# Substitutions in a minibinder against a mycobacterial polyketide cyclase

Our target was a polyketide cyclase from Mycobacterium.

Target sequence: MTSEFRVERVTSAAPELIYSILAEAAAWKEWAPLVSYSELVRQGTPDPLGAGAVRRIGGLGFLRVDEEILESRPPHYHRYTAVRGIPVSNYLGEVHLDPAEGGTRLVWTGSFEPRVPGSGRLLATSLGLVIGAIANRAIALAERDASTR

Starting binder: DTMMEDIKGAVLLALFGAAVYKHDNGGKLTDEQLETTAKTLHDHIKEMFGAVLPDDKAYMQAVLDAVDDILEN

Computed backbone of the complex, before any changes:
Amino acid sequence: MTSEFRVERVTSAAPELIYSILAEAAAWKEWAPLVSYSELVRQGTPDPLGAGAVRRIGGLGFLRVDEEILESRPPHYHRYTAVRGIPVSNYLGEVHLDPAEGGTRLVWTGSFEPRVPGSGRLLATSLGLVIGAIANRAIALAERDASTR
Amino acid sequence: DTMMEDIKGAVLLALFGAAVYKHDNGGKLTDEQLETTAKTLHDHIKEMFGAVLPDDKAYMQAVLDAVDDILEN
Repeated sequence: MTSEFRVERVTSAAPELIYSILAEAAAWKEWAPLVSYSELVRQGTPDPLGAGAVRRIGGLGFLRVDEEILESRPPHYHRYTAVRGIPVSNYLGEVHLDPAEGGTRLVWTGSFEPRVPGSGRLLATSLGLVIGAIANRAIALAERDASTR
Repeated sequence: DTMMEDIKGAVLLALFGAAVYKHDNGGKLTDEQLETTAKTLHDHIKEMFGAVLPDDKAYMQAVLDAVDDILEN
């Protein structure tokens, strides 16, 4: 059974700023909520941050997720999979950053098959909370950066 | 046991999600917020897994202790 989450936000910040904040995997520990570890453990080719890149993100010393970038189309889109660290299979994450009246509409979705029967709703809710907070922080950072230009 | 590790992973992700949400919406969680979050998580886990859980008070305290450890480390 496939489970899903969806996070949608609207911001005045340009798609390029939000995209670069999300794509710079090694910098996540500097801004992302409760992220204590962040590293680009494999570079993509030809873009080091694009397809083939693997990011390792750790929360509070116990949660550690490895994610591989599957496709990167700056500044509007990327998709990724979770290789390790979440009890799911066939995880597909997608980020869309589309122009919207004076800014950007961010849509971040994920789909997956839970490995624990019945855990899909718990995992989808939990990922929605985490991704929602990450999106809020990335937007706040992008909006501050735009205001100082 | 692989199933037990996956259950632990699901619980840890849920605890992390709750901690992140509360942290962003008011800084540190109060004892009341932690208890409400722990009870919500406990009820969801019980519904999802159908497990016979220990006394609710003892279980709730264990979850609160885990969240406190997360926030302090």

Every structure and every effect on binding here was computed rather than measured.

## Trial 1: L12A/H23N

We began with L12A/H23N, which, according to the prediction, made the binder no better or worse at holding the target. Both substitutions shortened side chains in the binder's first helix. Neither version could be placed reliably on the target, so we had no contacts to interpret, and the starting design stayed.

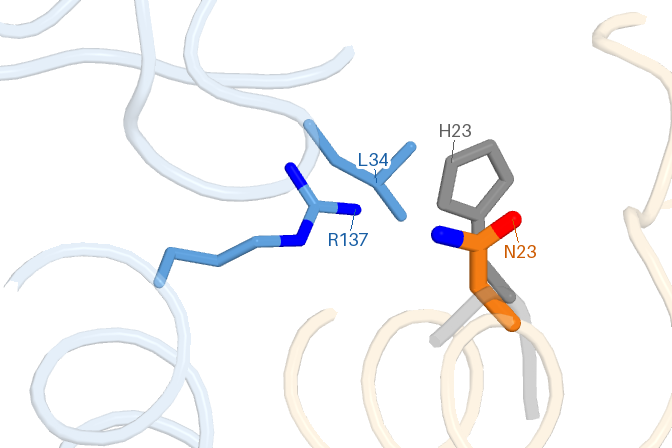
Binder substitution H23N with target L34 and R137, showing the old side chain in gray, the new one in orange and the target residues in blue. The close-ups each come from a single predicted structure, whose polar contacts are dashed; the description keeps to bonds found in a majority of the models.

## Trial 2: M3E/G17D/F49W

M3E/G17D/F49W was a predicted loss for binding. It put acidic side chains into the first helix and a larger aromatic ring into the second. The binding geometry was still uncertain, so I couldn't trace the loss to any contact. We stayed with the starting design.

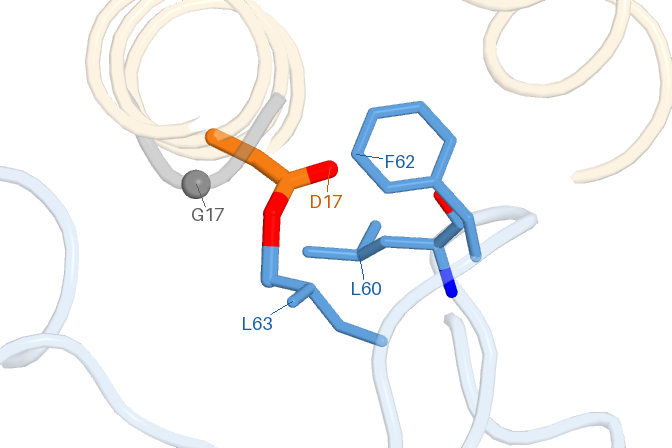
Binder substitution G17D with target L60, F62 and L63, the old binder superimposed on the new pose.

## Trial 3: D24L/H44Y

The computed verdict on D24L/H44Y was that it reduced affinity. An acid in the first helix became hydrophobic, and a histidine in the second became a bulkier tyrosine. Again there was no trustworthy arrangement to explain the result, and neither substitution was kept.

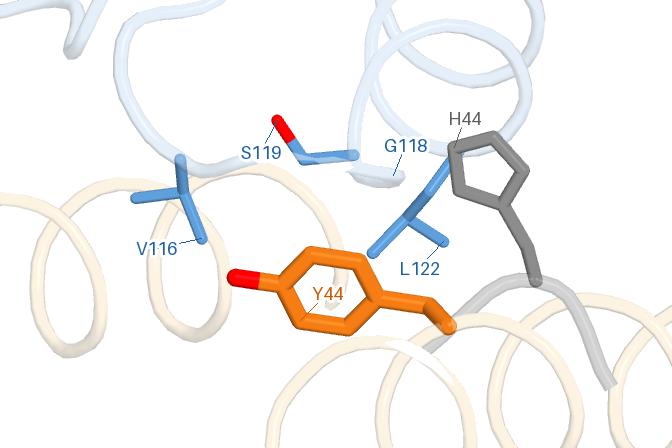
Binder substitution H44Y with target V116, G118, S119 and L122, the old binder superimposed on the new pose.

## Trial 4: A10V/G17A

For A10V/G17A, binding was expected to be stronger than the starting design's. Now the binder also had a well-defined position. In its first helix, V10 nestled among target P87, V116, S119, L122 and L123, a largely nonpolar patch where loops met a helix. Binder A17 rested against target S126 and L129, farther along that helix.

Why might this have helped? Valine offered more hydrophobic surface to bury, while replacing glycine with alanine added a methyl group and probably steadied the binder's helix. Because they arrived together, I couldn't credit either alone. This became the best design so far.

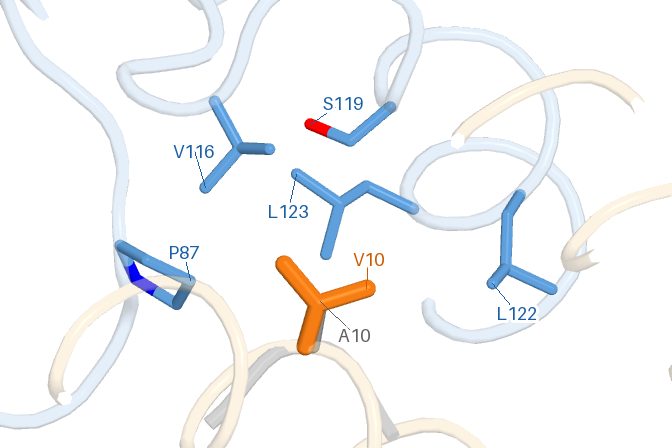
Binder substitution A10V with target P87, V116, S119, L122 and L123.

## Trial 5: I7V/V10T

With I7V/V10T, predicted affinity was similar to that of the best design so far. The shorter binder V7 still reached target V116. Binder T10, shaped like valine but more polar, retained only target L123 from the patch that valine had covered. That thinner packing apparently cost little, but the pair wasn't carried forward.

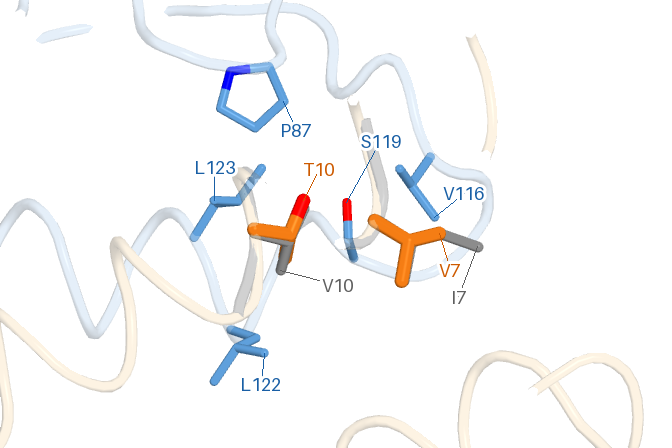
Binder substitutions I7V/V10T with target P87, V116, S119, L122 and L123.

## Trial 6: L12K/E35S

According to the prediction, L12K/E35S made the binder better at holding the target. In the first helix, binder K12 lay against target F62 as leucine had. Lysine's long hydrocarbon stem could plausibly cover the ring while leaving its charge in water. Binder position 35, in the second helix, had no lasting contact before or after. The contacts therefore didn't explain the gain, but we carried both substitutions forward.

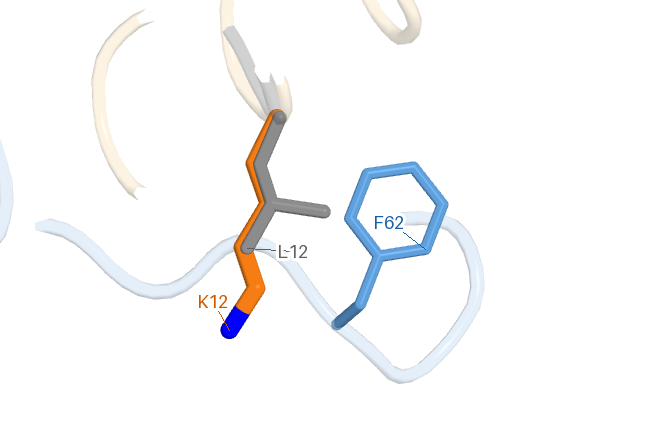
Binder substitution L12K with target F62.

## Trial 7: A51V/D69S

A51V/D69S was modelled as neutral for binding. Binder A51, in the second helix, had only grazed the target loop at P117 and G118, and valine made no persistent contact. Binder M48 also lost its packing against target G118. Position 69, in the binder's third helix, didn't engage the target either way. The best design so far stood.

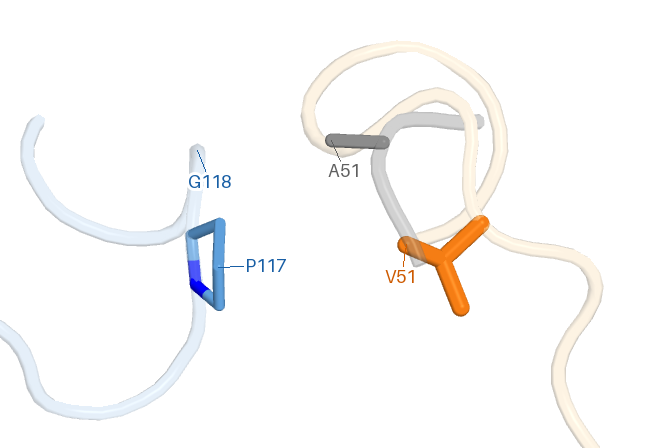
Binder substitution A51V with target P117 and G118.

## Trial 8: K8E/S35E/A38K

The prediction marked K8E/S35E/A38K as strongly affinity-enhancing. These substitutions reversed a charge in the first helix and, in the second, restored the original glutamate and added a lysine. None of these positions held a steady contact with the target, before or after.

The differences appeared elsewhere. Binder D24 gave up a salt bridge with target R137, settled against target A133 and hydrogen-bonded to target N136. Binder H44 gained a hydrogen bond to the backbone of target R121. Perhaps the new charges stabilized or shifted the binder's helices, with E35 and K38 about a turn apart, but that was only my inference. The whole set entered the best design so far.

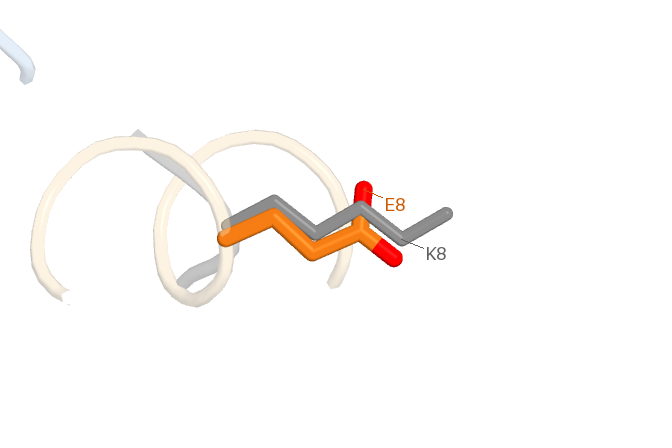
Binder substitution K8E, with no target residue near enough to be drawn.

## Trial 9: L41A/I45M/A51Q

For L41A/I45M/A51Q, expected binding was far weaker than that of the best design so far. All sat in the binder's second helix. L41 had brushed target L122, T125 and S126, and alanine no longer did. Binder M45 still met target L122, but binder Q51 lost alanine's contact with target P117.

The first helix changed too. Binder Y21 left target L129, and binder D24 swapped target A133 and N136 for its earlier salt bridge with R137. I suspected that altered packing within the binder had disturbed how both helices met the target. We dropped the set.

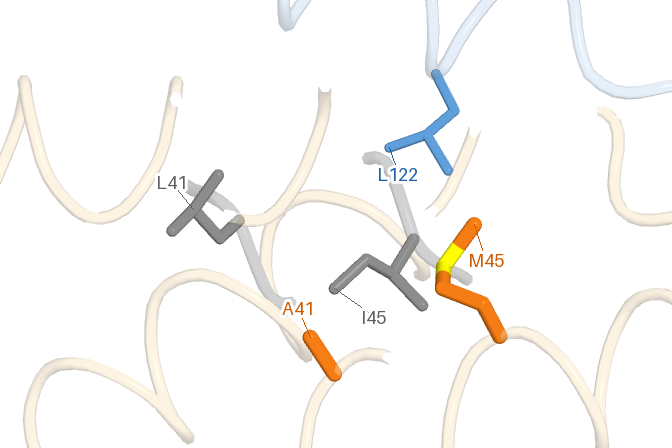
Binder substitutions L41A/I45M with target L122, the old binder superimposed on the new pose.

## Trial 10: D6T/A14T/E47L

The D6T/A14T/E47L variant had a computed affinity close to that of the best design so far. Binder T6 lost aspartate's salt bridge with target R115, but kept target P87 and added V116. Binder T14 stayed on target L122 and hydrogen-bonded to S126, which binder L13 stopped touching. Binder position 47 only skimmed target G118 and R121 either way. Gains and losses may have cancelled, and nothing was kept.

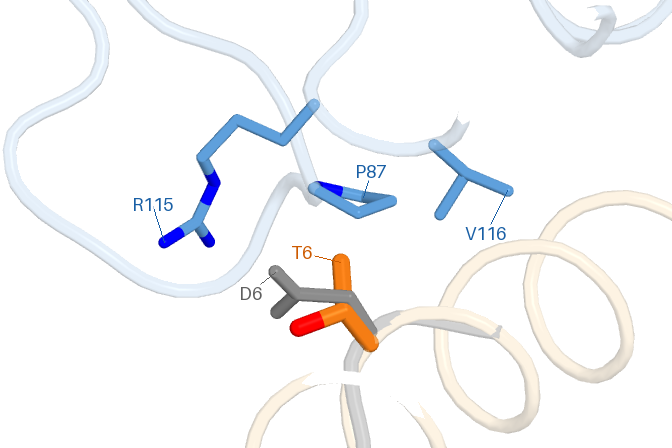
Binder substitution D6T with target P87, R115 and V116.

## Trial 11: H44N/G50A

H44N/G50A, by the prediction, left the binder's hold on the target about the same. Binder N44 preserved histidine's packing against target R121 and L122 and its hydrogen bond to T125, losing the bond to the R121 backbone. That bond thus seemed dispensable. Binder position 50, also in the second helix, had no stable contact in either form. We kept the best design so far.

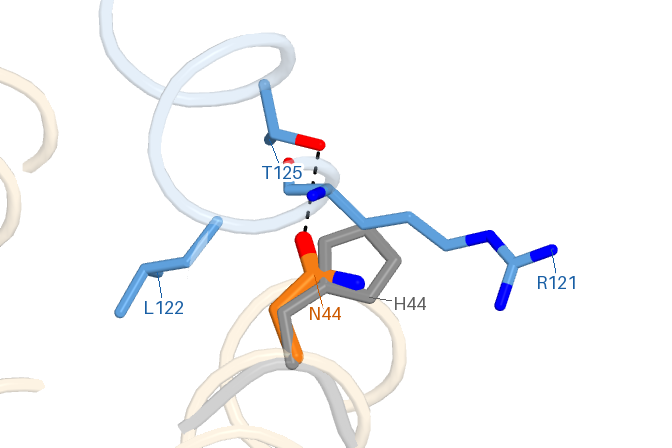
Binder substitution H44N with target R121, L122 and T125.

## Trial 12: D6L/A17V

D6L/A17V was a loss for predicted binding. Binder L6 lay against target P87 and R115 but couldn't form aspartate's salt bridge. Binder V17 reached target V130 as well as S126 and L129, while binder H23 lost its hydrogen bond to target R137. Since trial 10 had tolerated losing that salt bridge, I suspected valine was crowding the target helix, although no variant isolated it. The pair was discarded.

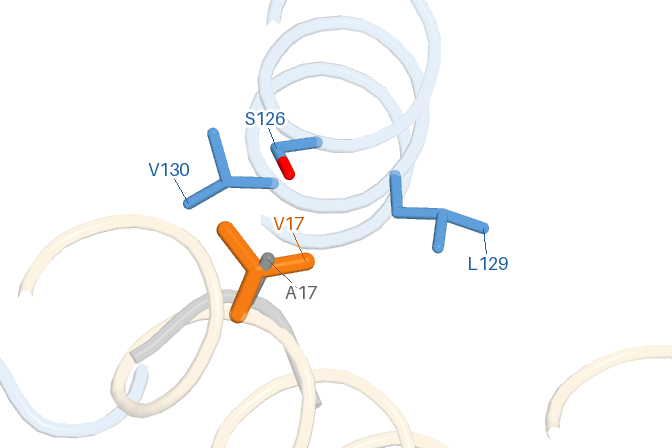
Binder substitution A17V with target S126, L129 and V130.

## Trial 13: A17N/T40Y

The computed verdict on A17N/T40Y was a large reduction in affinity. Binder N17 hydrogen-bonded to the backbone of target S126 and touched S126 and V130, but lost L129. Binder Y40 lost threonine's faint contact with target T125. Elsewhere, binder V20 and H44 gained packing against target V130 and T125, respectively, and binder L13 left target S126.

So new contacts didn't guarantee a better design. A larger, polar side chain may have fitted poorly where the helices ran close together, though the tyrosine could have contributed. Neither was retained.

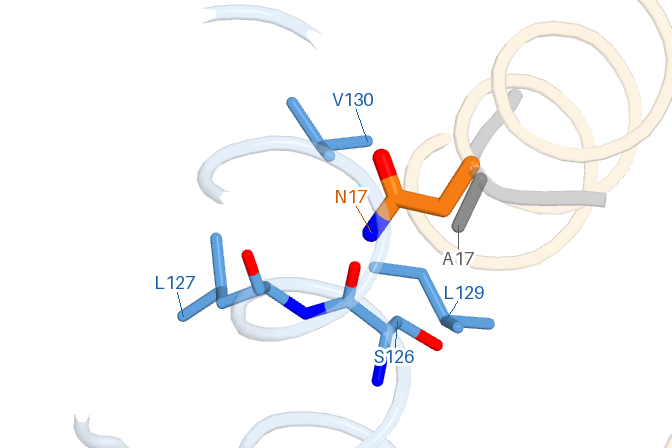
Binder substitution A17N with target S126, L127, L129 and V130.

## Trial 14: V10T/L13F

For V10T/L13F, expected binding was on par with the best design so far. Binder T10 kept only target L122 and L123. A turn away, binder F13 held leucine's partners, target S126 and L127, and extended to L63, I86 and V130. That hydrophobic surface seemed to have room for a ring, but the pair brought no net benefit and wasn't adopted.

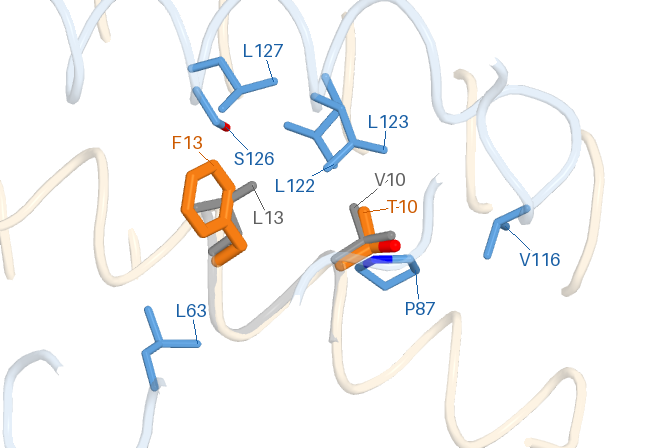
Binder substitutions V10T/L13F with target L63, P87, V116, L122, L123, S126 and L127.

## Trial 15: V10A/M48I

With V10A/M48I, modelled affinity was similar to that of the best design so far, which stayed in place. Binder A10 only grazed target P87, L122 and L123. Binder I48 kept target V116 and S119 but lost L122 and G118, including a backbone hydrogen bond to the glycine. Binder A51 left target P117, while binder H44 gained packing against target T125. This tolerance of the original alanine hinted that G17A had mattered more in trial 4.

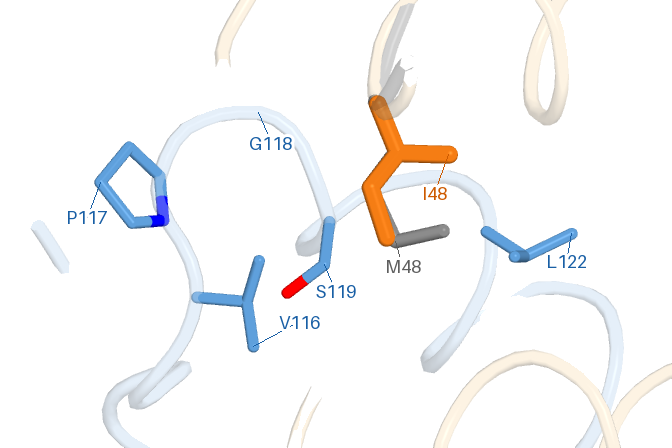
Binder substitution M48I with target V116, P117, G118, S119 and L122.

## Trial 16: L13V/A51Y

According to the prediction, L13V/A51Y made the binder neither better nor worse at holding the target. The shorter binder V13 touched target L123 instead of S126 and L127. Binder Y51 lay over target P117 and also reached G118. Both sites appeared to accept different sizes, and neither substitution was kept.

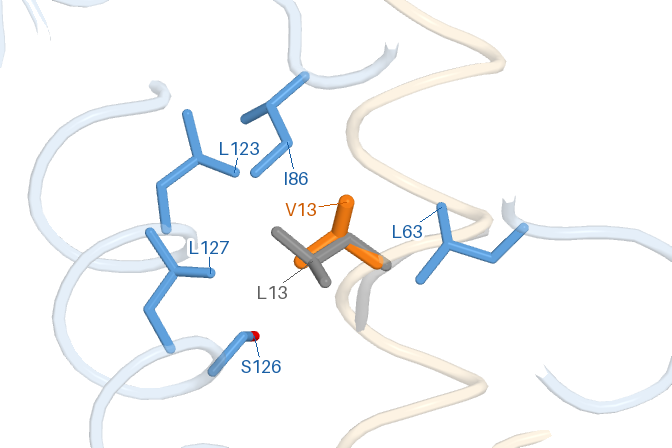
Binder substitution L13V with target L63, I86, L123, S126 and L127.

## The final design: K8E/A10V/L12K/G17A/A38K

The overall best was the design from trial 8, with a confidently modelled interface and far stronger predicted binding than the start.

Final binder: DTMMEDIEGVVKLALFAAAVYKHDNGGKLTDEQLETTKKTLHDHIKEMFGAVLPDDKAYMQAVLDAVDDILEN

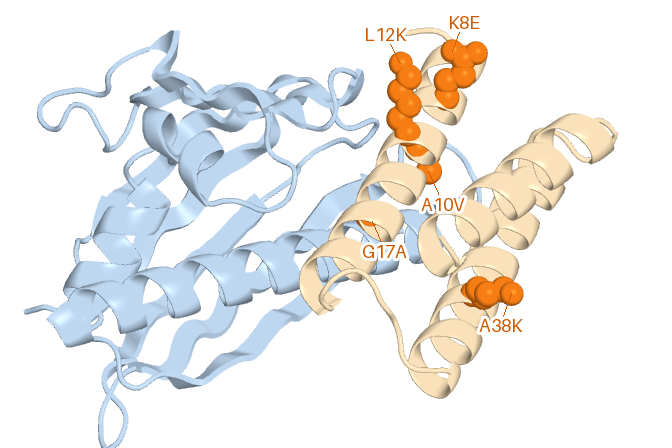
The whole final complex, with the target in pale blue, the binder in pale orange and side chains that differ from the start as orange spheres.

So what did this target want? The predictions favored a largely hydrophobic face on the binder's first helix, with V10, L13, A14 and A17 along the target helix from S119 to L129. Binder F16 and V20 covered the patch around target L34, though neither was varied. From the binder's second helix, I45 and M48 covered target L122, while polar H44 bonded to target T125. At the edges, binder D6, H23 and D24 paired with target R115, R137 and N136, respectively.

Above all, the predictions favored alanine at binder position 17, along with the combination of K12 against target F62 and E8, E35 and K38 outside the interface. Binder positions 10, 13, 44 and 48 were more forgiving. The changes to avoid were larger or polar side chains at binder position 17 and the combination L41A/I45M/A51Q, with the caution that every substitution was judged in company with others.